Biochemist: A lone methionine sits among the charged and hydrophobic residues of this site, on a DUF1579 domain-containing protein from Actinomycetes.

The target sequence is: MDDQLRHLNALVGEWETDGAHPLLPGEDIRGRATFEWLDGERFLIQRAHYDHPAIPDAVAVIGVTDGRLAMHYFDSRGVHRVYEVSAGPGKWEFRREDPDLAQQFTGTFSDDGTTLTTRGRMSRNGEDWEDDLTLTYRRTAV

The starting minibinder, 65 residues long, is: MRRRRRYTKKELRRLLFEIRMPFPADDSEAWERYEKLKEVLENPEAYEYFDVDEIVEEIERRERR

In silico complex, binder last:
Amino acid sequence: MDDQLRHLNALVGEWETDGAHPLLPGEDIRGRATFEWLDGERFLIQRAHYDHPAIPDAVAVIGVTDGRLAMHYFDSRGVHRVYEVSAGPGKWEFRREDPDLAQQFTGTFSDDGTTLTTRGRMSRNGEDWEDDLTLTYRRTAV
Amino acid sequence: MRRRRRYTKKELRRLLFEIRMPFPADDSEAWERYEKLKEVLENPEAYEYFDVDEIVEEIERRERR
Repeated sequence: MDDQLRHLNALVGEWETDGAHPLLPGEDIRGRATFEWLDGERFLIQRAHYDHPAIPDAVAVIGVTDGRLAMHYFDSRGVHRVYEVSAGPGKWEFRREDPDLAQQFTGTFSDDGTTLTTRGRMSRNGEDWEDDLTLTYRRTAV
Repeated sequence: MRRRRRYTKKELRRLLFEIRMPFPADDSEAWERYEKLKEVLENPEAYEYFDVDEIVEEIERRERR
């Protein structure tokens, strides 16, 4: 397994999610996600579902393309996006640069790997950043 | 005949979220509506500058397409 990909092993499994957004104060955004390797362990497949009607279900493929770790994101609206991914011990980041909408998501694992806390941020101009979706992932029992 | 109403902060936040979730990066009109509603949310006096009912009607019309 590539060393860049090795850090993604911390994601493998099934998770329940709890989320929040600054525009939805007091609303709990519940969901679930799974991460599993495609056979050959070169691409990690994420599937996500949220119980909130305004958040689309999504599938993502995370792996090395053109010598870089990337995430190809697809959702039920037909949106496709490509994010650059950085992964290290106990943390990861993915981001997308775009002249009209930049996005950055960061995540940190608990010491025992059972909780992942993520924070999203966005910018319309690359200079002024706003808080976006936050999610806490908790491993489900096997 | 048009009804004029003031929206609660919760309603305005919901509308802002609904525009933002599609992330229409290349849709300048959607982002103009976002900025106008955001100003109304932060400064209720902006009701005097913007036709908020028209903005909401346009958002709702686009959601049905």

Structural biologist: All structures and outcomes here are predictions about the interface, with no experiment behind them.

Biochemist: Each round mutates the parent sequence, meaning the best binder so far, and is compared with it. What does F23V do in the binder's loop?

Structural biologist: It is predicted to be damaging. A small branched side chain replaces an aromatic ring, but neither version can be placed reliably on the target, so contacts offer no explanation.

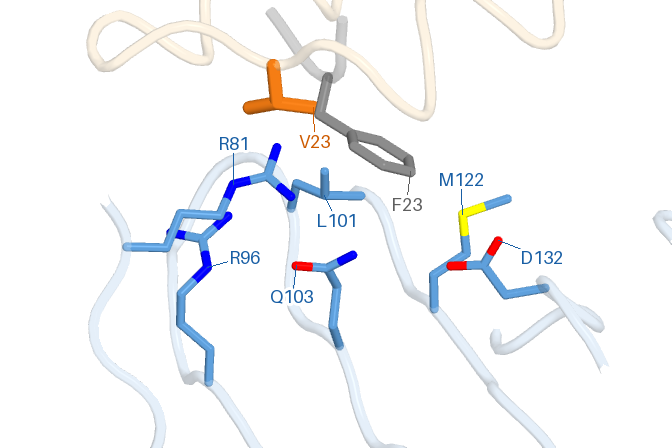
F23V, with the old side chain in gray, the new one in orange, and target residues including Arg81, Leu101 and Met122 in blue. Throughout, dashed lines are the polar contacts of just the one model drawn; the discussion ignores those that don't recur across predictions.

Biochemist: What about R13E+L16W+F23L+K38L, spanning the first helix, the loop and the second helix?

Structural biologist: That underperforms in silico. It removes two positive charges and adds a negative one and a bulky ring, and the binding mode remains uncertain.

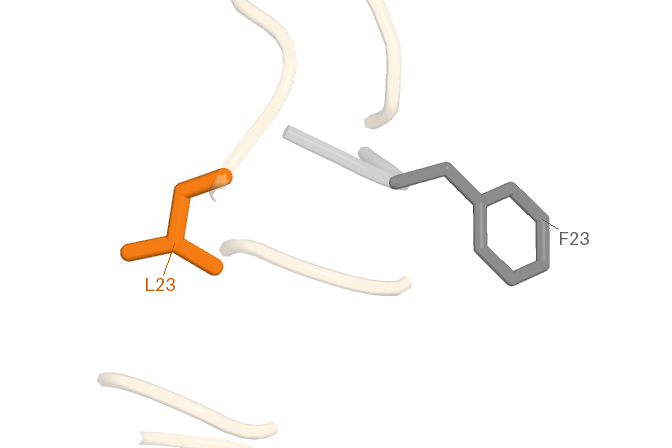
F23L, with the old binder laid onto the new pose and no target residue near enough to draw.

Biochemist: And F23L alone?

Structural biologist: It is predicted to be neutral. The backbone of binder Leu23 hydrogen-bonds to target Arg81, where the start has no dependable contacts, but that isn't enough to displace the parent sequence.

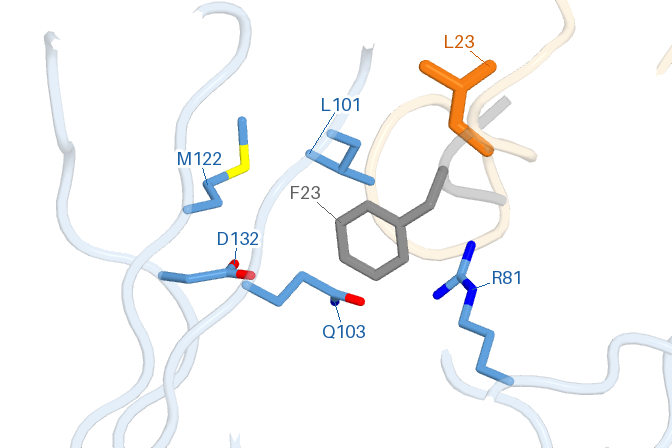
F23L with target Arg81, Leu101, Gln103, Met122 and Asp132.

Biochemist: How does R20H+F23Y fare?

Structural biologist: The pair is predicted to be tolerated, without a gain. His20, on the binder's first helix, rests against target Met122 and hydrogen-bonds to Asp132, while binder Tyr23 only grazes target Arg77 and Arg81. Neither mutation is kept.

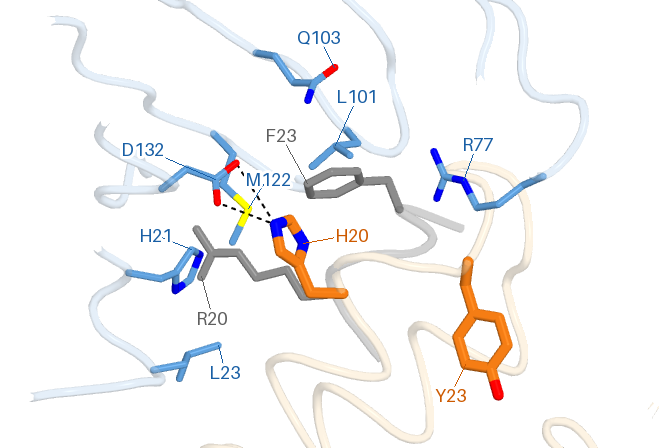
R20H+F23Y with target residues including Arg77, Met122 and Asp132.

Biochemist: What happens with L16N+F17T+P22Y+F23D?

Structural biologist: Predicted affinity is lower. Three hydrophobic side chains become polar or charged, which may leave less to bury, though there is no trustworthy pose to check that against.

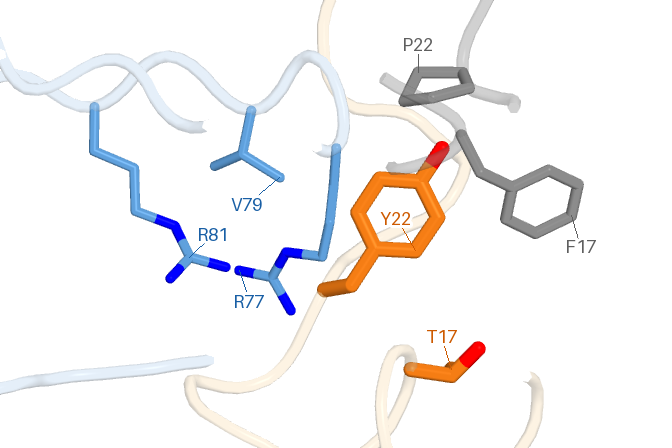
F17T and P22Y near target Arg77, Val79 and Arg81, with the old binder laid onto the new pose.

Biochemist: And F17Y, in the first helix?

Structural biologist: It is predicted to be harmful. The ring gains only a hydroxyl, and with both placements uncertain, the reason is unclear.

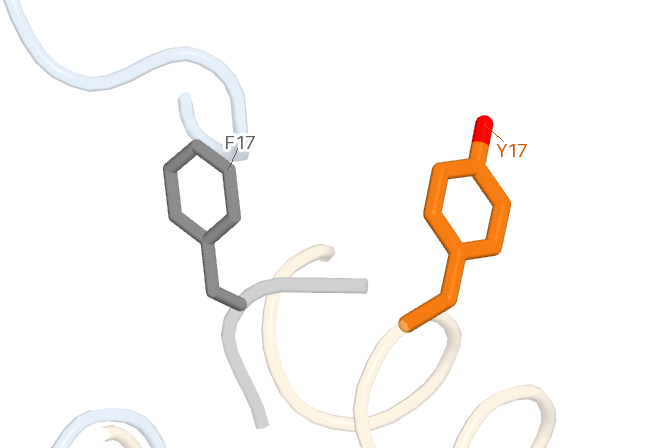
F17Y, with the old binder laid onto the new pose and no target residue within drawing distance.

Biochemist: What does A25D do in the loop?

Structural biologist: It is predicted to be beneficial, and gives us a new parent sequence. With alanine there is no settled pose, whereas binder Asp25 forms salt bridges with target Arg81 and Arg96 and touches Leu101. Pairing a carboxylate with those arginines plausibly anchors the loop, despite the like charge of target Asp98 nearby.

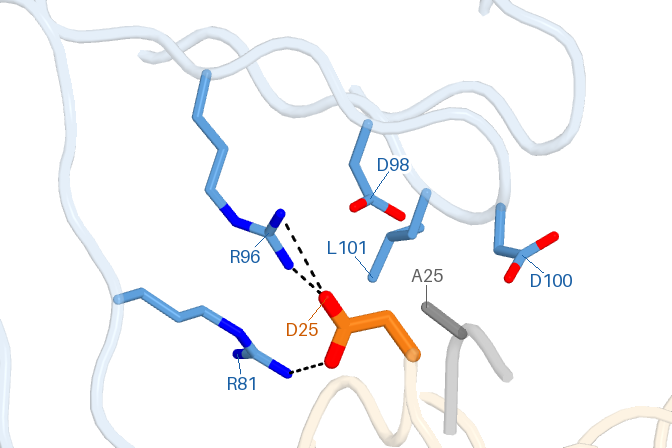
A25D with target Arg81, Arg96, Asp98, Asp100 and Leu101.

Biochemist: On that background, what about R13W+R20W+M21L+W31M?

Structural biologist: Predicted affinity is far lower, and the pose becomes unreliable. In the parent sequence, binder Arg13 lies against target Leu23 and Pro25, and binder Arg20 pairs with target Glu130 and Asp132. Binder Met21 meets target Ile55 and Leu133, while binder Trp31 covers target Leu101, Met122 and Arg124. Losing the salt bridges may matter, but all these contacts are disturbed together.

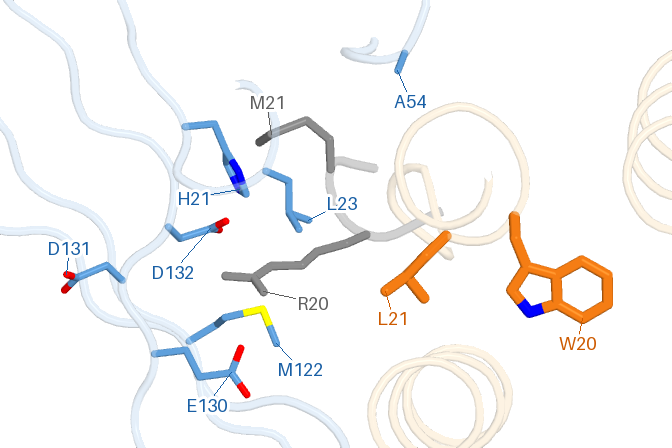
R20W and M21L laid onto the earlier design's pose, near target residues including Met122, Glu130 and Asp132.

Biochemist: And F23N?

Structural biologist: It is predicted to be severely deleterious. Binder Phe23 nestles against target Leu101, Gln103, Met122 and Asp132, with its backbone hydrogen-bonded to Arg81. With asparagine the binder has no clear placement, suggesting that this arrangement of the loop relies on the ring's packing.

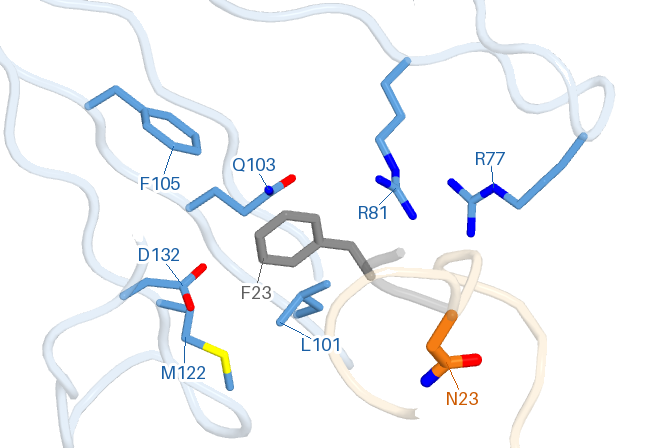
F23N laid onto the earlier design's pose, near target residues including Arg81, Leu101, Gln103 and Met122.

Biochemist: What about L16M+E35D, one mutation in each of those two helices?

Structural biologist: The pair outperforms the parent sequence in silico and is carried forward. Binder Met16 contacts target Leu23, just as leucine does. Binder Glu35 only brushes target Arg124, whereas the shorter Asp35 forms a salt bridge with it. That bridge is a plausible cause, though neither mutation is isolated. Binder Asp26 also comes up against target Asp100, a like charge.

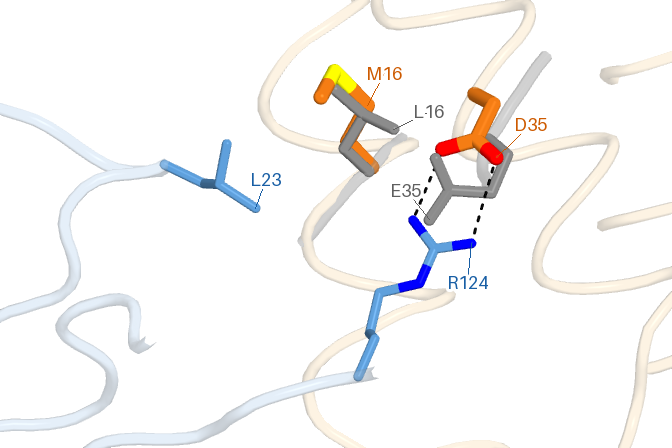
L16M+E35D with target Leu23 and Arg124.

Biochemist: How does R14E, a charge reversal in the first helix, turn out?

Structural biologist: It is predicted to be harmless but no better, so it isn't kept. Binder Arg14 has a salt bridge to target Glu27 and a hydrogen bond to target His52. Glutamate loses both and sits near that acid, but binder Lys10 takes over the bridge, perhaps compensating.

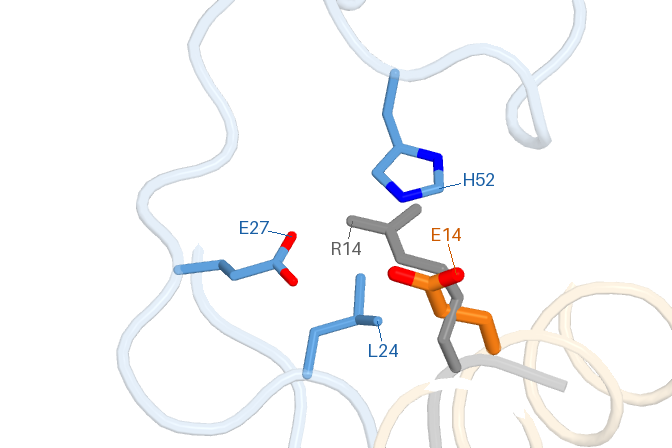
R14E with target Leu24, Glu27 and His52.

Biochemist: And P22S, in the loop?

Structural biologist: It is predicted to be advantageous and joins the parent sequence. Binder Pro22 leans on target Arg77 and hydrogen-bonds to it through the backbone. Serine instead bonds to the backbone of target Ala54, a residue that binder Met21 now touches too. The backbone of binder Phe23 switches from target Arg81 to Arg77, while binder Arg20 leaves target Glu130 and Asp131 and approaches Arg81. Removing proline's constraint may let the loop reseat itself.

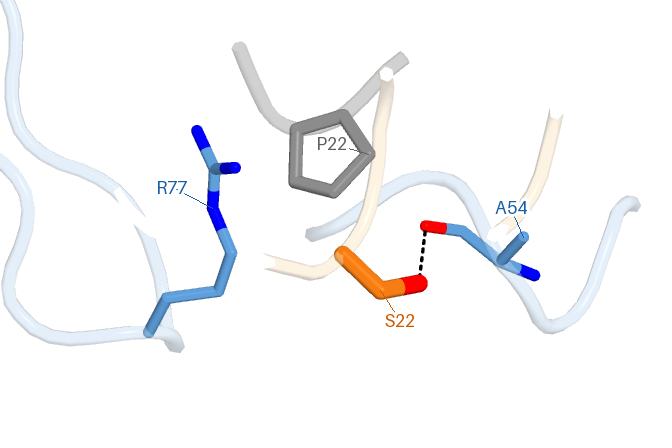
P22S with target Ala54 and Arg77.

Biochemist: What comes of R13Y+F17I+D25S+Y34A?

Structural biologist: It underperforms badly in silico, with no dependable pose. Binder Phe17 normally sits among target His21, Leu23, Leu24, Ile29, His52, Ala54 and Ile55, a largely hydrophobic patch that isoleucine may fill poorly. Serine also lacks the charge behind binder Asp25's salt bridges. Binder Arg13's packing and Tyr34's glancing contacts change too, so no single cause emerges.

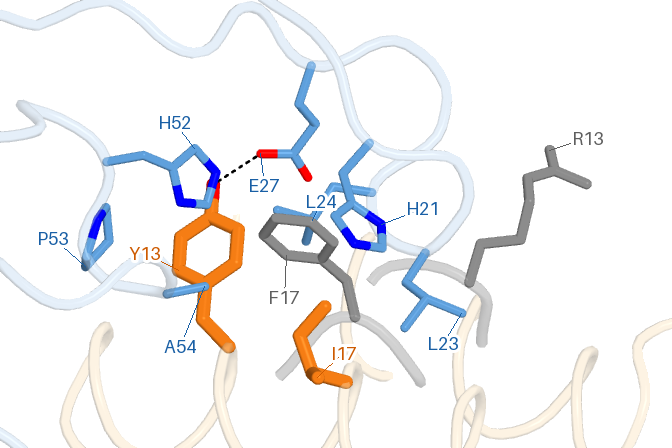
F17I and R13Y with target residues including His21, Leu23, Leu24 and His52.

Biochemist: What about R20H by itself?

Structural biologist: Predicted affinity is lower. Both side chains reach target Met122, but arginine's salt bridge with target Asp132 becomes a hydrogen bond from the mostly uncharged histidine. Charge therefore seems useful here. The earlier tolerance of histidine comes alongside F23Y, against a starting design with no settled interface to lose.

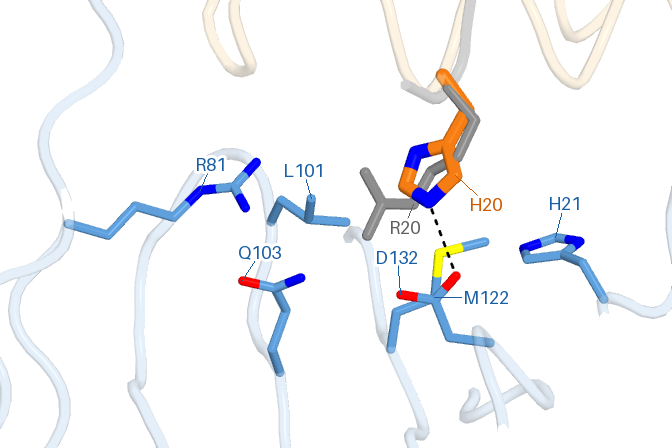
R20H with target residues including His21, Met122 and Asp132.

Biochemist: And R13E+D25A+D26A+D35P?

Structural biologist: That is predicted to be very harmful, leaving the placement uncertain. It removes binder Asp25's bridges to target Arg81 and Arg96, and binder Asp35's bridge to target Arg124, while proline may distort the second helix. Changes to binder Arg13's packing and Asp26's faint contact with target Asp100 could also contribute.

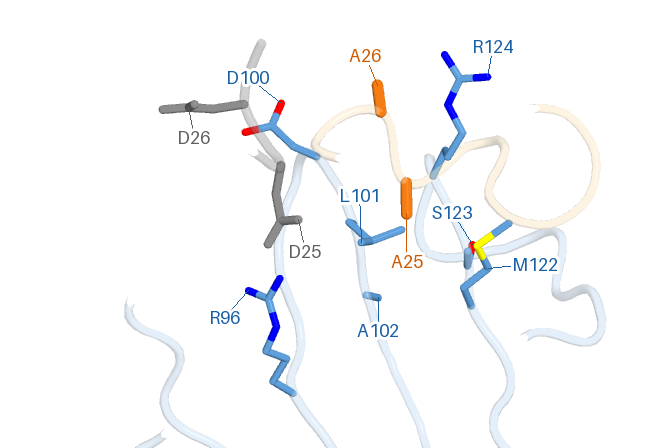
D25A and D26A laid onto the earlier design's pose, near target residues including Arg96, Asp100 and Leu101.

Biochemist: How does M16L+R20K do?

Structural biologist: Predicted affinity is much lower. Yet binder Leu16 still meets target Leu23, and binder Lys20 keeps the contact with target Met122 and the bridge to Asp132, adding a hydrogen bond to His21. Elsewhere, binder Met21 and Ser22 lose target Ala54, and binder Asp25 loses target Leu101, while the second helix gains contacts, including a bridge from binder Lys38 to target Glu130. These exchanges don't readily explain so large a drop.

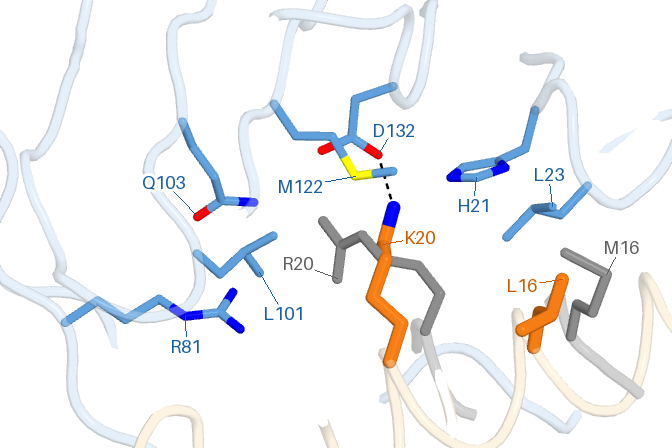
M16L+R20K with target residues including His21, Leu23, Met122 and Asp132.

Biochemist: What about M16Q+R20A+Y34H+D35E?

Structural biologist: It is predicted to be highly damaging, and no convincing pose remains. Alanine cannot replace binder Arg20's bridge to target Asp132, and glutamine is more polar than the methionine beside target Leu23. Binder Tyr34's light contacts and Asp35's bridge to target Arg124 may suffer as well, but the effects can't be separated.

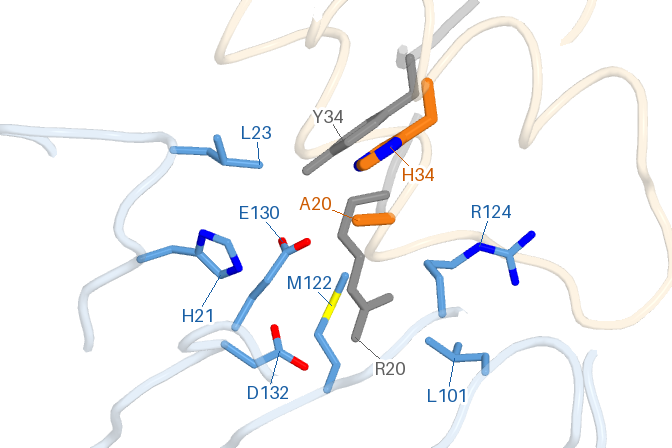
R20A and Y34H with target residues including Leu23, Met122, Arg124 and Asp132.

Biochemist: And K10S+F23N+P24L+S28P?

Structural biologist: The combination is predicted to be helpful, and all four mutations are kept. Binder Asn23 lies against target Val79. Binder Ser10 gives up lysine's faint contact with target Glu27, binder Leu24 skims target Leu101 where proline skims Arg77 and Val79, and binder position 28 has no steady contact either way. Binder Ser22 trades its bond to target Ala54 for a backbone bond to Arg77. Binder Arg20 gains target Leu101 and sits near Arg77 instead of Arg81, while binder Asp25 loses its bridge to target Arg96.

Biochemist: How does that square with F23N alone?

Structural biologist: The background differs. Going into this round, binder Phe23's only steady contact is a backbone hydrogen bond to target Arg77, so its ring may have become dispensable. The accompanying mutations could also reshape the loop, and none earns individual credit.

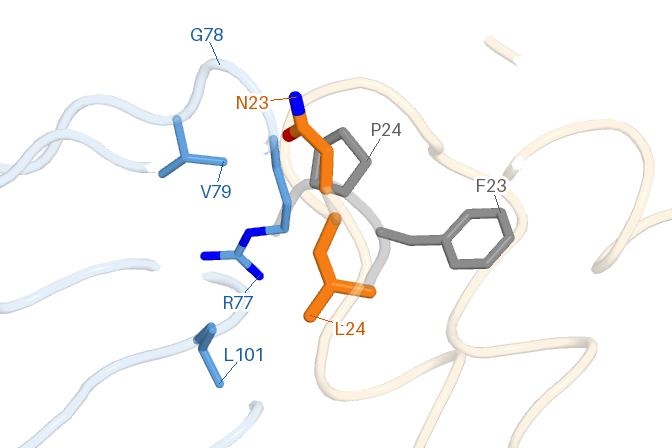
F23N and P24L with target Arg77, Gly78, Val79 and Leu101.

Biochemist: What does R13E+M16F+L24F+W31N do?

Structural biologist: It is predicted to be strongly deleterious, with no reliable placement. Binder Trp31 rests on target Arg124 and hydrogen-bonds to the backbone of target Asp100, and asparagine is probably too small to do both. The other mutations alter the packing at target Leu23 and Pro25 and add bulk near Leu101, so the blame may be shared.

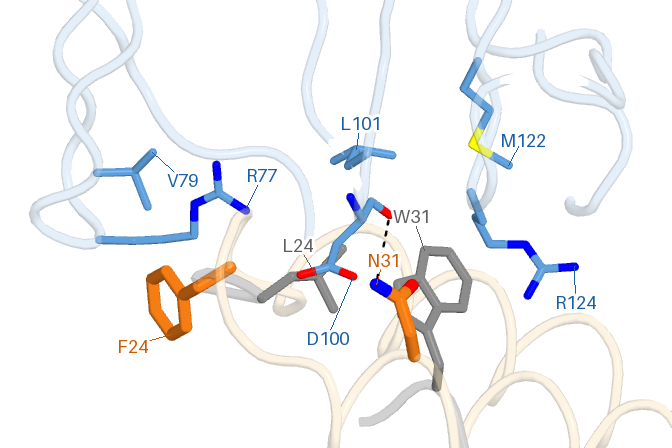
W31N and L24F with target residues including Asp100, Leu101 and Arg124.

Biochemist: Which design comes out best overall?

Structural biologist: The one carrying K10S+L16M+P22S+F23N+P24L+A25D+S28P+E35D. It far outperforms the start in silico, and its interface is confidently predicted.

Its sequence is: MRRRRRYTKSELRRLMFEIRMSNLDDDPEAWERYDKLKEVLENPEAYEYFDVDEIVEEIERRERR

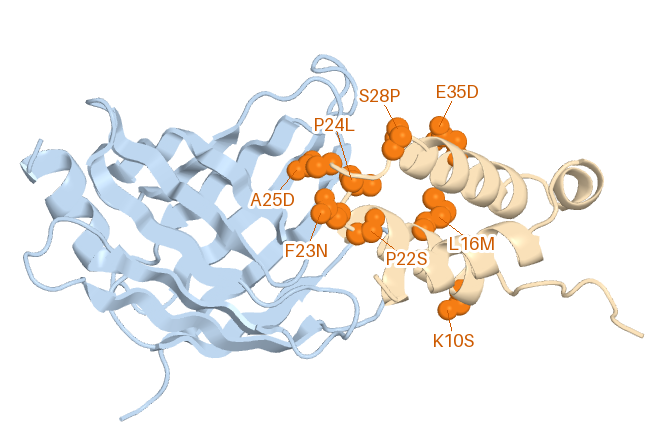
The whole final complex, with the target in pale blue, the binder in pale orange and the side chains that differ from the start as orange spheres.

Biochemist: So what does this target want from a binder?

Structural biologist: The predictions favor a hydrophobic helix face flanked by complementary charges. On the first helix, binder Phe17 supplies an aromatic ring for target His21, Leu23, Leu24, His52, Ala54 and Ile55, and binder Met21 adds nonpolar contact with the last two. Binder Arg13, Met16 and Tyr34 gather around target Leu23. Binder position 20 favors arginine, which lies along target Leu101 and Met122 and pairs with Asp132.

They also favor short acids at binder positions 25 and 35, facing target Arg81 and Arg124, and a tryptophan at binder position 31 reaching target Asp100 and Arg124. Serine is preferred to proline at binder position 22, in a stretch whose backbone bonds to target Arg77. Only A25D and P22S show their predicted benefit as single mutations.

The predictions argue against histidine at binder position 20, and against combinations that replace that arginine, strip away those acids or shrink binder Phe17 or Trp31. Binder Arg14's bridge to target Glu27 looks replaceable when a nearby lysine can step in, and the side chain favored at binder position 23 appears to depend on the loop around it.